Student: The target is an SCP2 domain-containing protein from Bacillota, and the site mixes greasy side chains with lysines along a stretch of loop, strand and helix. How does a nanobody cover the hydrophobic parts while leaving the polar groups satisfied?

The target sequence: MAYSERTQAFVNLYAGIGVLEKYLEIDESARELAKQHNVAIRFLVKDGPDGVVDIKDGACKVYPYDEESKANIVLYFDSCKKFNRLVAGEDVMPIPLKGLFKVLKLMAKPDQWFNVLTGNMADLMRKTEFADEAEKKLSVTLAFYAMTLGAVALGNVDPIAQHAMRATVDGEVALGIRDVAYSTILKSGGKDGKFTAILAKSEKPRAIMEFADIDTAGGVINGTLDAMTAVSTGRLETKGHMLMLDNFNKLAAILPKYLS

The starting nanobody: QVQLQESGGGLVQAGDSLRLSCTTSGSTLGLLSTGWFRQAPGEEREFGASIDVFGDLDYADSVKGRFTISRDNAKNTVYLQMNSLKAEDTAVYYCAAGFLRPEDGGSIEIYWGQGTQVTVSS

Co-folded model of the target and the binder:
Amino acid sequence: MAYSERTQAFVNLYAGIGVLEKYLEIDESARELAKQHNVAIRFLVKDGPDGVVDIKDGACKVYPYDEESKANIVLYFDSCKKFNRLVAGEDVMPIPLKGLFKVLKLMAKPDQWFNVLTGNMADLMRKTEFADEAEKKLSVTLAFYAMTLGAVALGNVDPIAQHAMRATVDGEVALGIRDVAYSTILKSGGKDGKFTAILAKSEKPRAIMEFADIDTAGGVINGTLDAMTAVSTGRLETKGHMLMLDNFNKLAAILPKYLS
Amino acid sequence: QVQLQESGGGLVQAGDSLRLSCTTSGSTLGLLSTGWFRQAPGEEREFGASIDVFGDLDYADSVKGRFTISRDNAKNTVYLQMNSLKAEDTAVYYCAAGFLRPEDGGSIEIYWGQGTQVTVSS
Repeated sequence: MAYSERTQAFVNLYAGIGVLEKYLEIDESARELAKQHNVAIRFLVKDGPDGVVDIKDGACKVYPYDEESKANIVLYFDSCKKFNRLVAGEDVMPIPLKGLFKVLKLMAKPDQWFNVLTGNMADLMRKTEFADEAEKKLSVTLAFYAMTLGAVALGNVDPIAQHAMRATVDGEVALGIRDVAYSTILKSGGKDGKFTAILAKSEKPRAIMEFADIDTAGGVINGTLDAMTAVSTGRLETKGHMLMLDNFNKLAAILPKYLS
Repeated sequence: QVQLQESGGGLVQAGDSLRLSCTTSGSTLGLLSTGWFRQAPGEEREFGASIDVFGDLDYADSVKGRFTISRDNAKNTVYLQMNSLKAEDTAVYYCAAGFLRPEDGGSIEIYWGQGTQVTVSS
């Protein structure tokens, strides 16, 4: 499957940035930094995503733009590639259609708070060695939520992923790290359907994929533990509707090129 | 060459009103936003108000309800109407304009005026 800048842009917005929602819920220092700044940033990417990163009172929500959405900053990108370069940390200046002077303050040294917040999160998620068990738990938990958000973003926009996902039945796939974190992928709307990420435990799953612990989840997500080995040794529980599980596994095979 | 010229500053009493003007000379091609910043002695320059090319307005909380920004495109002039002035509004007021330049794939350039002193005596 060929890499797509468009697919990367959707994954970057809704998963890469979107995992801020859980980062701020879990990490007190990140939440306290975010509490100092209320901002709603619309990322308007030509031929790509159009969504809002809404930070208010130490909480973050990321959602598609609609006419009722309010944003005090609007950043236009003339290509998905330009947006992807910015998210990768390159020195890219978007076109501020609204809030130019707010954008300049947001990017001004030394207090680049948004860059600090998102950079700290990205660095934490990329770590392979940890200072303690709490840091490992946070890093793997965030990677787990990013996997859920990324799978949904991928399934909604990548043409090959969409084809596979339209074959699945409606319902919920429950994802989890036992006693640590839970999420849900909801498919609705039949053959013309779409996927929704719910960063909470499913109450009525048709399929379940649950990691036994943080070490299993971390290993499978970062590719150091084979998923089939984890299943055969009971470290990754899979059960329920086989087509839904197969379609999720197809997404999980594609997703690493967009989350790495 | 784009240049910004402020006018309208001066010495006033608390409670008075004052109107600042910022006139742009040179090409306005690529103009995105024009705004007012202010800098009190010993402090960092702070945002006051702005108006973008679509007419959307923005104000700092400290001036909201007292200051009004407006634009006259025929005169290439942006105005800041300052009402109910307070001693803490004493500052040098700077006009700023942000432009999109198409060179080398586009860039944002900010032009500043020289500033105009506003002094509010109590």

Tutor: The structures and outcomes here are computed predictions, and real binding may differ. Numbering runs sequentially along each chain and follows no antibody scheme. At the start, the binder's Phe37, Phe47, Ser50 and Ala96 surround target Phe101, and its Asp58 pairs with target Lys102. CDR1 meets target Pro96 and Leu100, while CDR3 covers target Met93, Ile95, Pro96, Leu100 and Leu104.

Student: I'm curious whether changing binder Asp58 to Tyr and Gly98 to Met leaves the target held more firmly.

Tutor: No, far less firmly, the prediction says. In the parent sequence, meaning the best design so far, Asp58 in CDR2 forms a salt bridge with target Lys102, and Gly98 in CDR3 grazes target Leu100 and Phe101. This design has no reliable placement on the target, so lost charge pairing and crowding are only plausible causes.

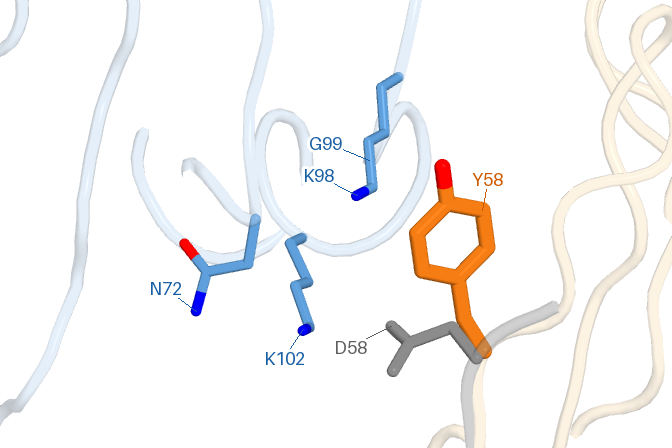
Binder Asp58 to Tyr is overlaid on the parent pose near target Lys98, Gly99 and Lys102, with the old side chain gray, the new one orange and target residues blue. The close-ups each come from a single predicted structure, whose polar contacts are dashed; the text follows the consensus of the predictions, so the two can differ.

Student: Do Phe54 to Met and Asp56 to Gln make it a better binder?

Tutor: No, a worse one, as modelled. The original CDR2 residues lightly touch target Leu97 and Lys98, respectively, and the new contacts are uncertain. Removing a negative charge near a lysine may hurt, but I can't separate that from losing the ring.

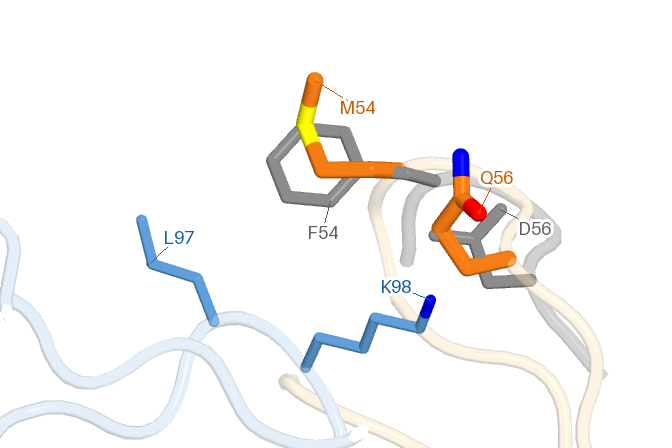
Binder Phe54 to Met and Asp56 to Gln are shown with target Leu97 and Lys98.

Student: What's the likely effect of Asp58 to Leu with Gly98 to Arg in the binder?

Tutor: Likely a large loss in predicted binding, with no dependable pose. Leucine cannot keep the salt bridge to target Lys102, and arginine brings bulk and charge close to the target's hydrophobic Leu100 and Phe101. Either could be responsible.

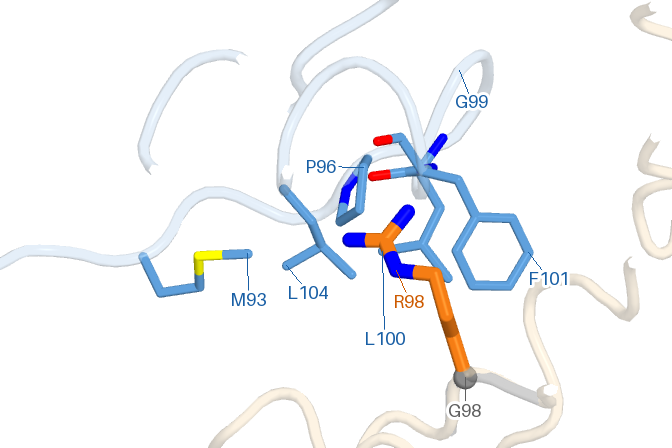
Binder Gly98 to Arg is overlaid on the parent pose near target Pro96, Leu100, Phe101 and Leu104.

Student: Should binder Leu32 to Tyr with Ser33 to Tyr be considered a gain-of-binding design?

Tutor: No, it is expected to lose a great deal of binding. In the parent sequence, these CDR1 residues rest against target Pro96 and Leu100, respectively. Two large rings may not fit there, though the new complex is too uncertain to show it.

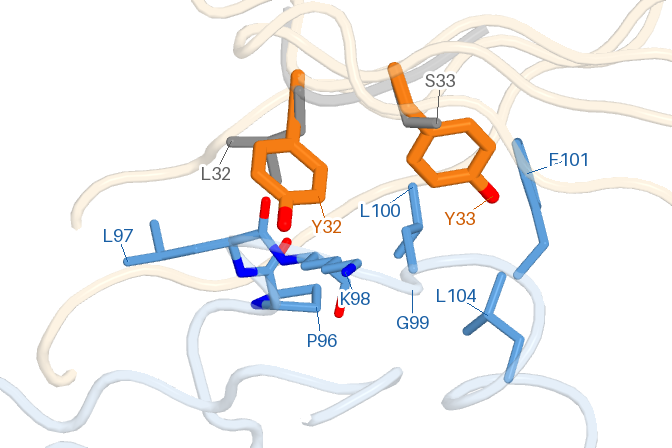
Binder Leu32 to Tyr and Ser33 to Tyr are overlaid on the parent pose near target Pro96, Leu97, Leu100 and Phe101.

Student: What's the verdict on binder Gly98 to Val alone?

Tutor: Unfavourable, with much weaker predicted binding. The glycine's light contact with target Leu100 and Phe101 gives way to an unsettled complex. This isolates the position, and suggests that a branched side chain has no room there, even a hydrophobic one.

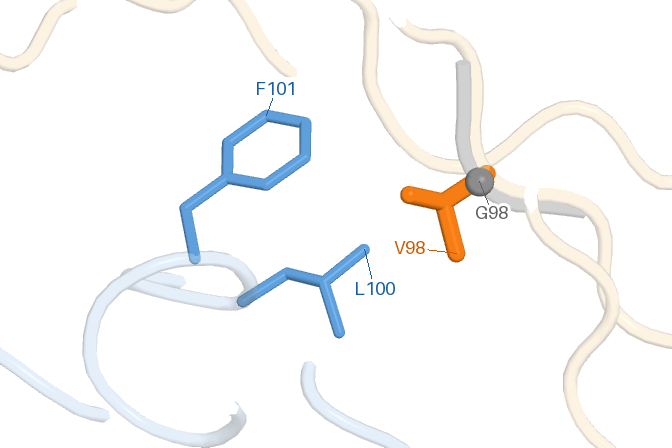
Binder Gly98 to Val is shown with target Leu100 and Phe101.

Student: I'd appreciate your insight on whether binder Gly35 to Tyr and Asp56 to Tyr tighten the hold.

Tutor: No, the computed hold is far looser, and no trustworthy pose emerges. Gly35 in CDR1 just reaches target Phe101, so a tyrosine could take the space that ring needs. The other change also removes the charge near target Lys98.

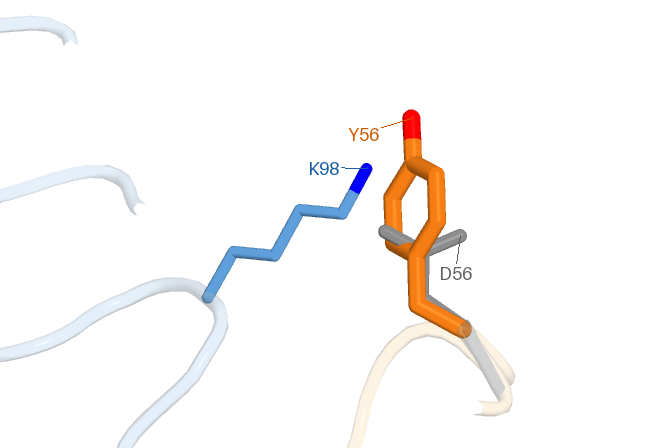
Binder Asp56 to Tyr is overlaid on the parent pose near target Lys98.

Student: Does Gly98 to Ala make it a better binder?

Tutor: No, a far worse one in the prediction. With just a methyl added beside target Leu100 and Phe101, the binder can't be placed reliably. Since every replacement tried here fares badly, I infer that the position needs glycine's tiny size or its backbone freedom.

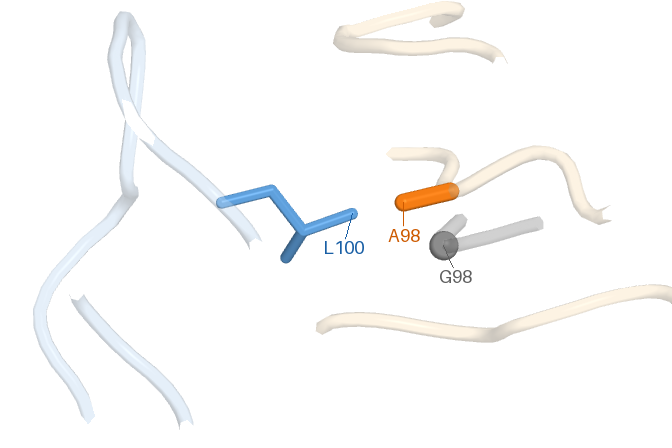
Binder Gly98 to Ala is shown with target Leu100.

Student: What's the likely effect of Gly98 to Arg and Leu100 to Gln, both in the binder?

Tutor: A steep loss of binding is expected. The binder's Leu100 lies against target Ile95 in the parent sequence, and polar glutamine may suit that surface less. But the new contacts are unknown, and losing the glycine could be enough by itself.

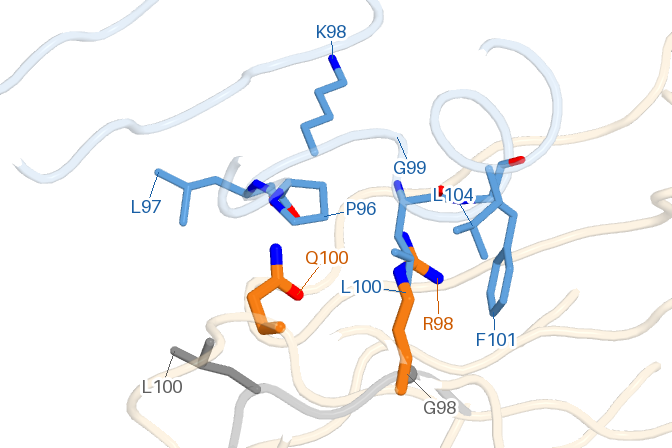
Binder Gly98 to Arg and Leu100 to Gln are overlaid on the parent pose near target Pro96, Leu97, Leu100 and Phe101.

Student: Should binder Gly35 to Phe with Ala96 to Leu count as a gain in binding?

Tutor: No, modelled binding falls sharply. Both small residues border target Phe101, Ala96 more closely, and the design finds no convincing pose. Enlarging them probably fills the hollow that receives the ring.

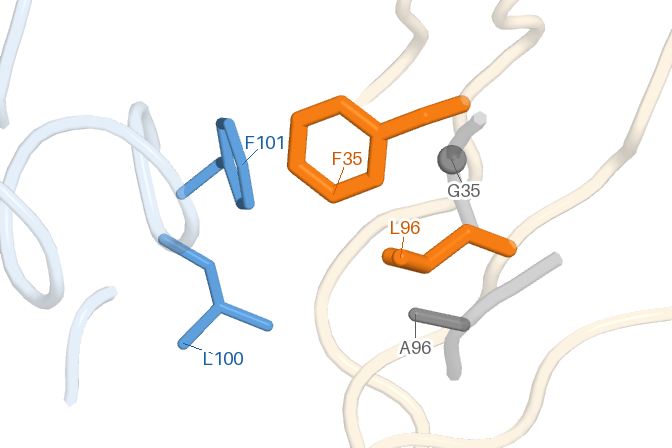
Binder Gly35 to Phe and Ala96 to Leu are shown with target Leu100 and Phe101.

Student: What's the verdict on binder Val53 to Phe and Phe54 to Gln?

Tutor: Favourable: predicted binding improves, and this design replaces the start as the parent sequence. Val53 has no consistent target contact, whereas Phe53 lies against target Leu97. Phe54 only brushes that leucine, and Gln54 makes no lasting contact in this design. Moving the ring one place along CDR2 seems to cover the leucine better, though neither change is tried alone.

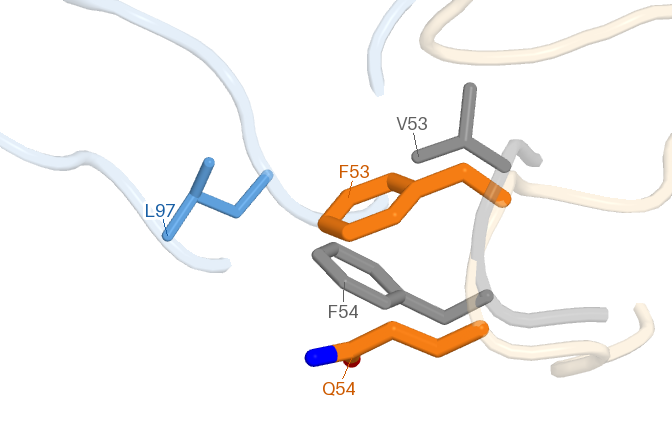
Binder Val53 to Phe and Phe54 to Gln are shown with target Leu97.

Student: I wonder whether binder Ser33 to Glu leaves the target bound more firmly than this parent sequence does.

Tutor: Yes, more firmly by prediction, so the change is kept. Serine simply rests against target Leu100. Glutamate touches both target Leu100 and Phe101, and hydrogen bonds to the leucine's backbone. These residues begin a helix, where backbone NH groups often lack partners, so a slender side chain ending in a carboxylate plausibly suits the spot better than a bulky ring.

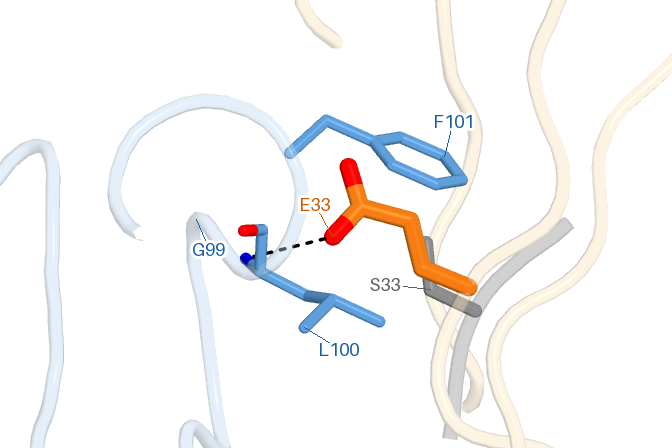
Binder Ser33 to Glu is shown with target Gly99, Leu100 and Phe101.

Student: Do Gly35 to Thr and Asp56 to Glu make it a better binder?

Tutor: No, a much worse one, as computed, and both are dropped. Glu56 forms a salt bridge with target Lys98, and binder Thr35 and Ile110 now press on target Phe101. However, binder Phe47 and Ser50 lose their contact with that ring. Threonine may nudge it out of its seat, at a cost the new contacts don't repay.

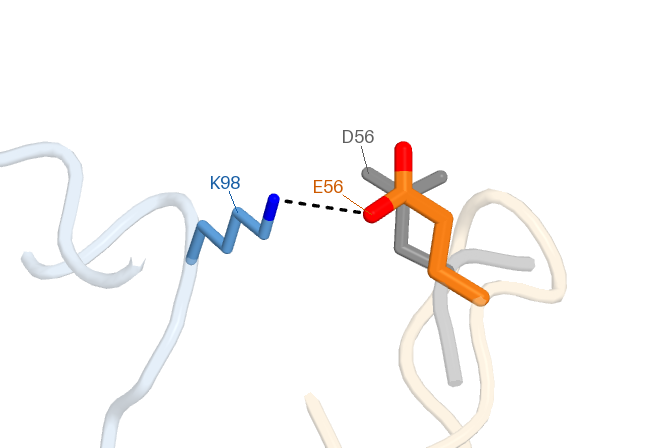
Binder Asp56 to Glu is shown with target Lys98.

Student: What's the likely effect of binder Leu29 to Ala and Ile110 to Val?

Tutor: Likely a gain in modelled binding, and both join the parent sequence. Position 29 in CDR1 has no stable target contact before or after. In CDR3, Ile110 sits against target Leu100 and Leu104, while Val110 only skims the latter. The contacts don't explain this gain.

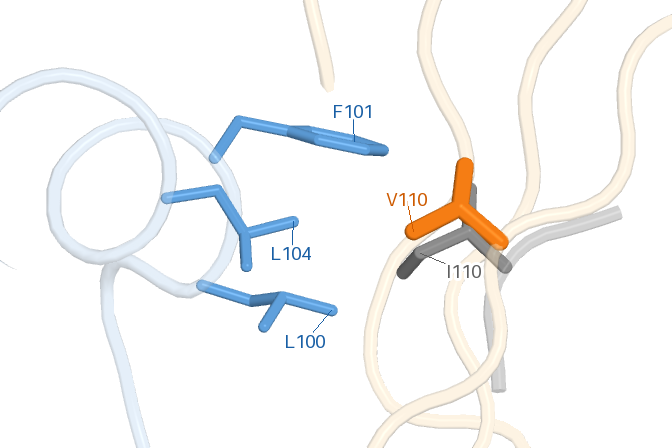
Binder Ile110 to Val is shown with target Leu100, Phe101 and Leu104.

Student: Should binder Leu100 to Phe be considered a gain-of-binding change?

Tutor: Yes, it is predicted to gain binding, and it is kept. Where the starting leucine meets target Ile95, the ring spans target Met93, Pro94, Ile95 and Pro96. Binder Gly105 gains a backbone-to-backbone hydrogen bond with target Met93, and binder Ile108 reaches target Val103 and Leu104. The broad ring appears to settle CDR3 along this hydrophobic stretch. That seems to outweigh a loss at binder Asp56, which gives up the packing and salt bridge it has with target Lys98 in the parent sequence.

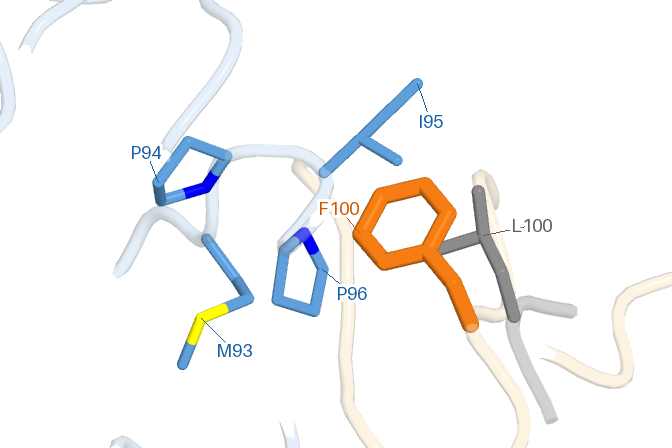
Binder Leu100 to Phe is shown with target Met93, Pro94, Ile95 and Pro96.

Student: Which design is best overall?

Tutor: That one, with Leu29 to Ala, Ser33 to Glu, Val53 to Phe, Phe54 to Gln, Leu100 to Phe and Ile110 to Val. It is predicted to bind far better than the start, and its interface is modelled with confidence.

Its sequence: QVQLQESGGGLVQAGDSLRLSCTTSGSTAGLLETGWFRQAPGEEREFGASIDFQGDLDYADSVKGRFTISRDNAKNTVYLQMNSLKAEDTAVYYCAAGFFRPEDGGSIEVYWGQGTQVTVSS

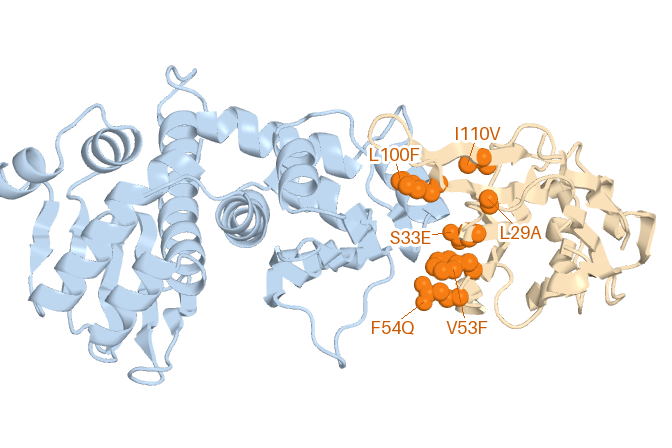
The whole final complex is shown with the target pale blue, the binder pale orange and the side chains that differ from the start as orange spheres.

Student: So what does this target want from a binder?

Tutor: The predictions favour an open seat for target Phe101, lined by binder Phe37, Ser50 and Ala96. Around it they favour hydrophobic cover: binder Phe53 on target Leu97, binder Phe100 along target Met93 to Pro96, and binder Leu32 and Ile108 over target Pro96 and Leu100. The binder's smaller Val110 suffices against target Leu104.

They also favour polar side chains that reach the target's backbone or charges. In the final complex, binder Glu33 hydrogen bonds to the backbone of target Leu100 and Phe101, binder Gln54 does so with that of target Leu97, and binder Asp58 keeps its salt bridge with target Lys102.

The clearest thing to avoid is replacing binder Gly98, even with alanine. The predictions also discourage enlarging binder Gly35 or Ala96, putting tyrosines at its positions 32 and 33, and replacing its Asp56 or Asp58, though that evidence comes only from paired changes.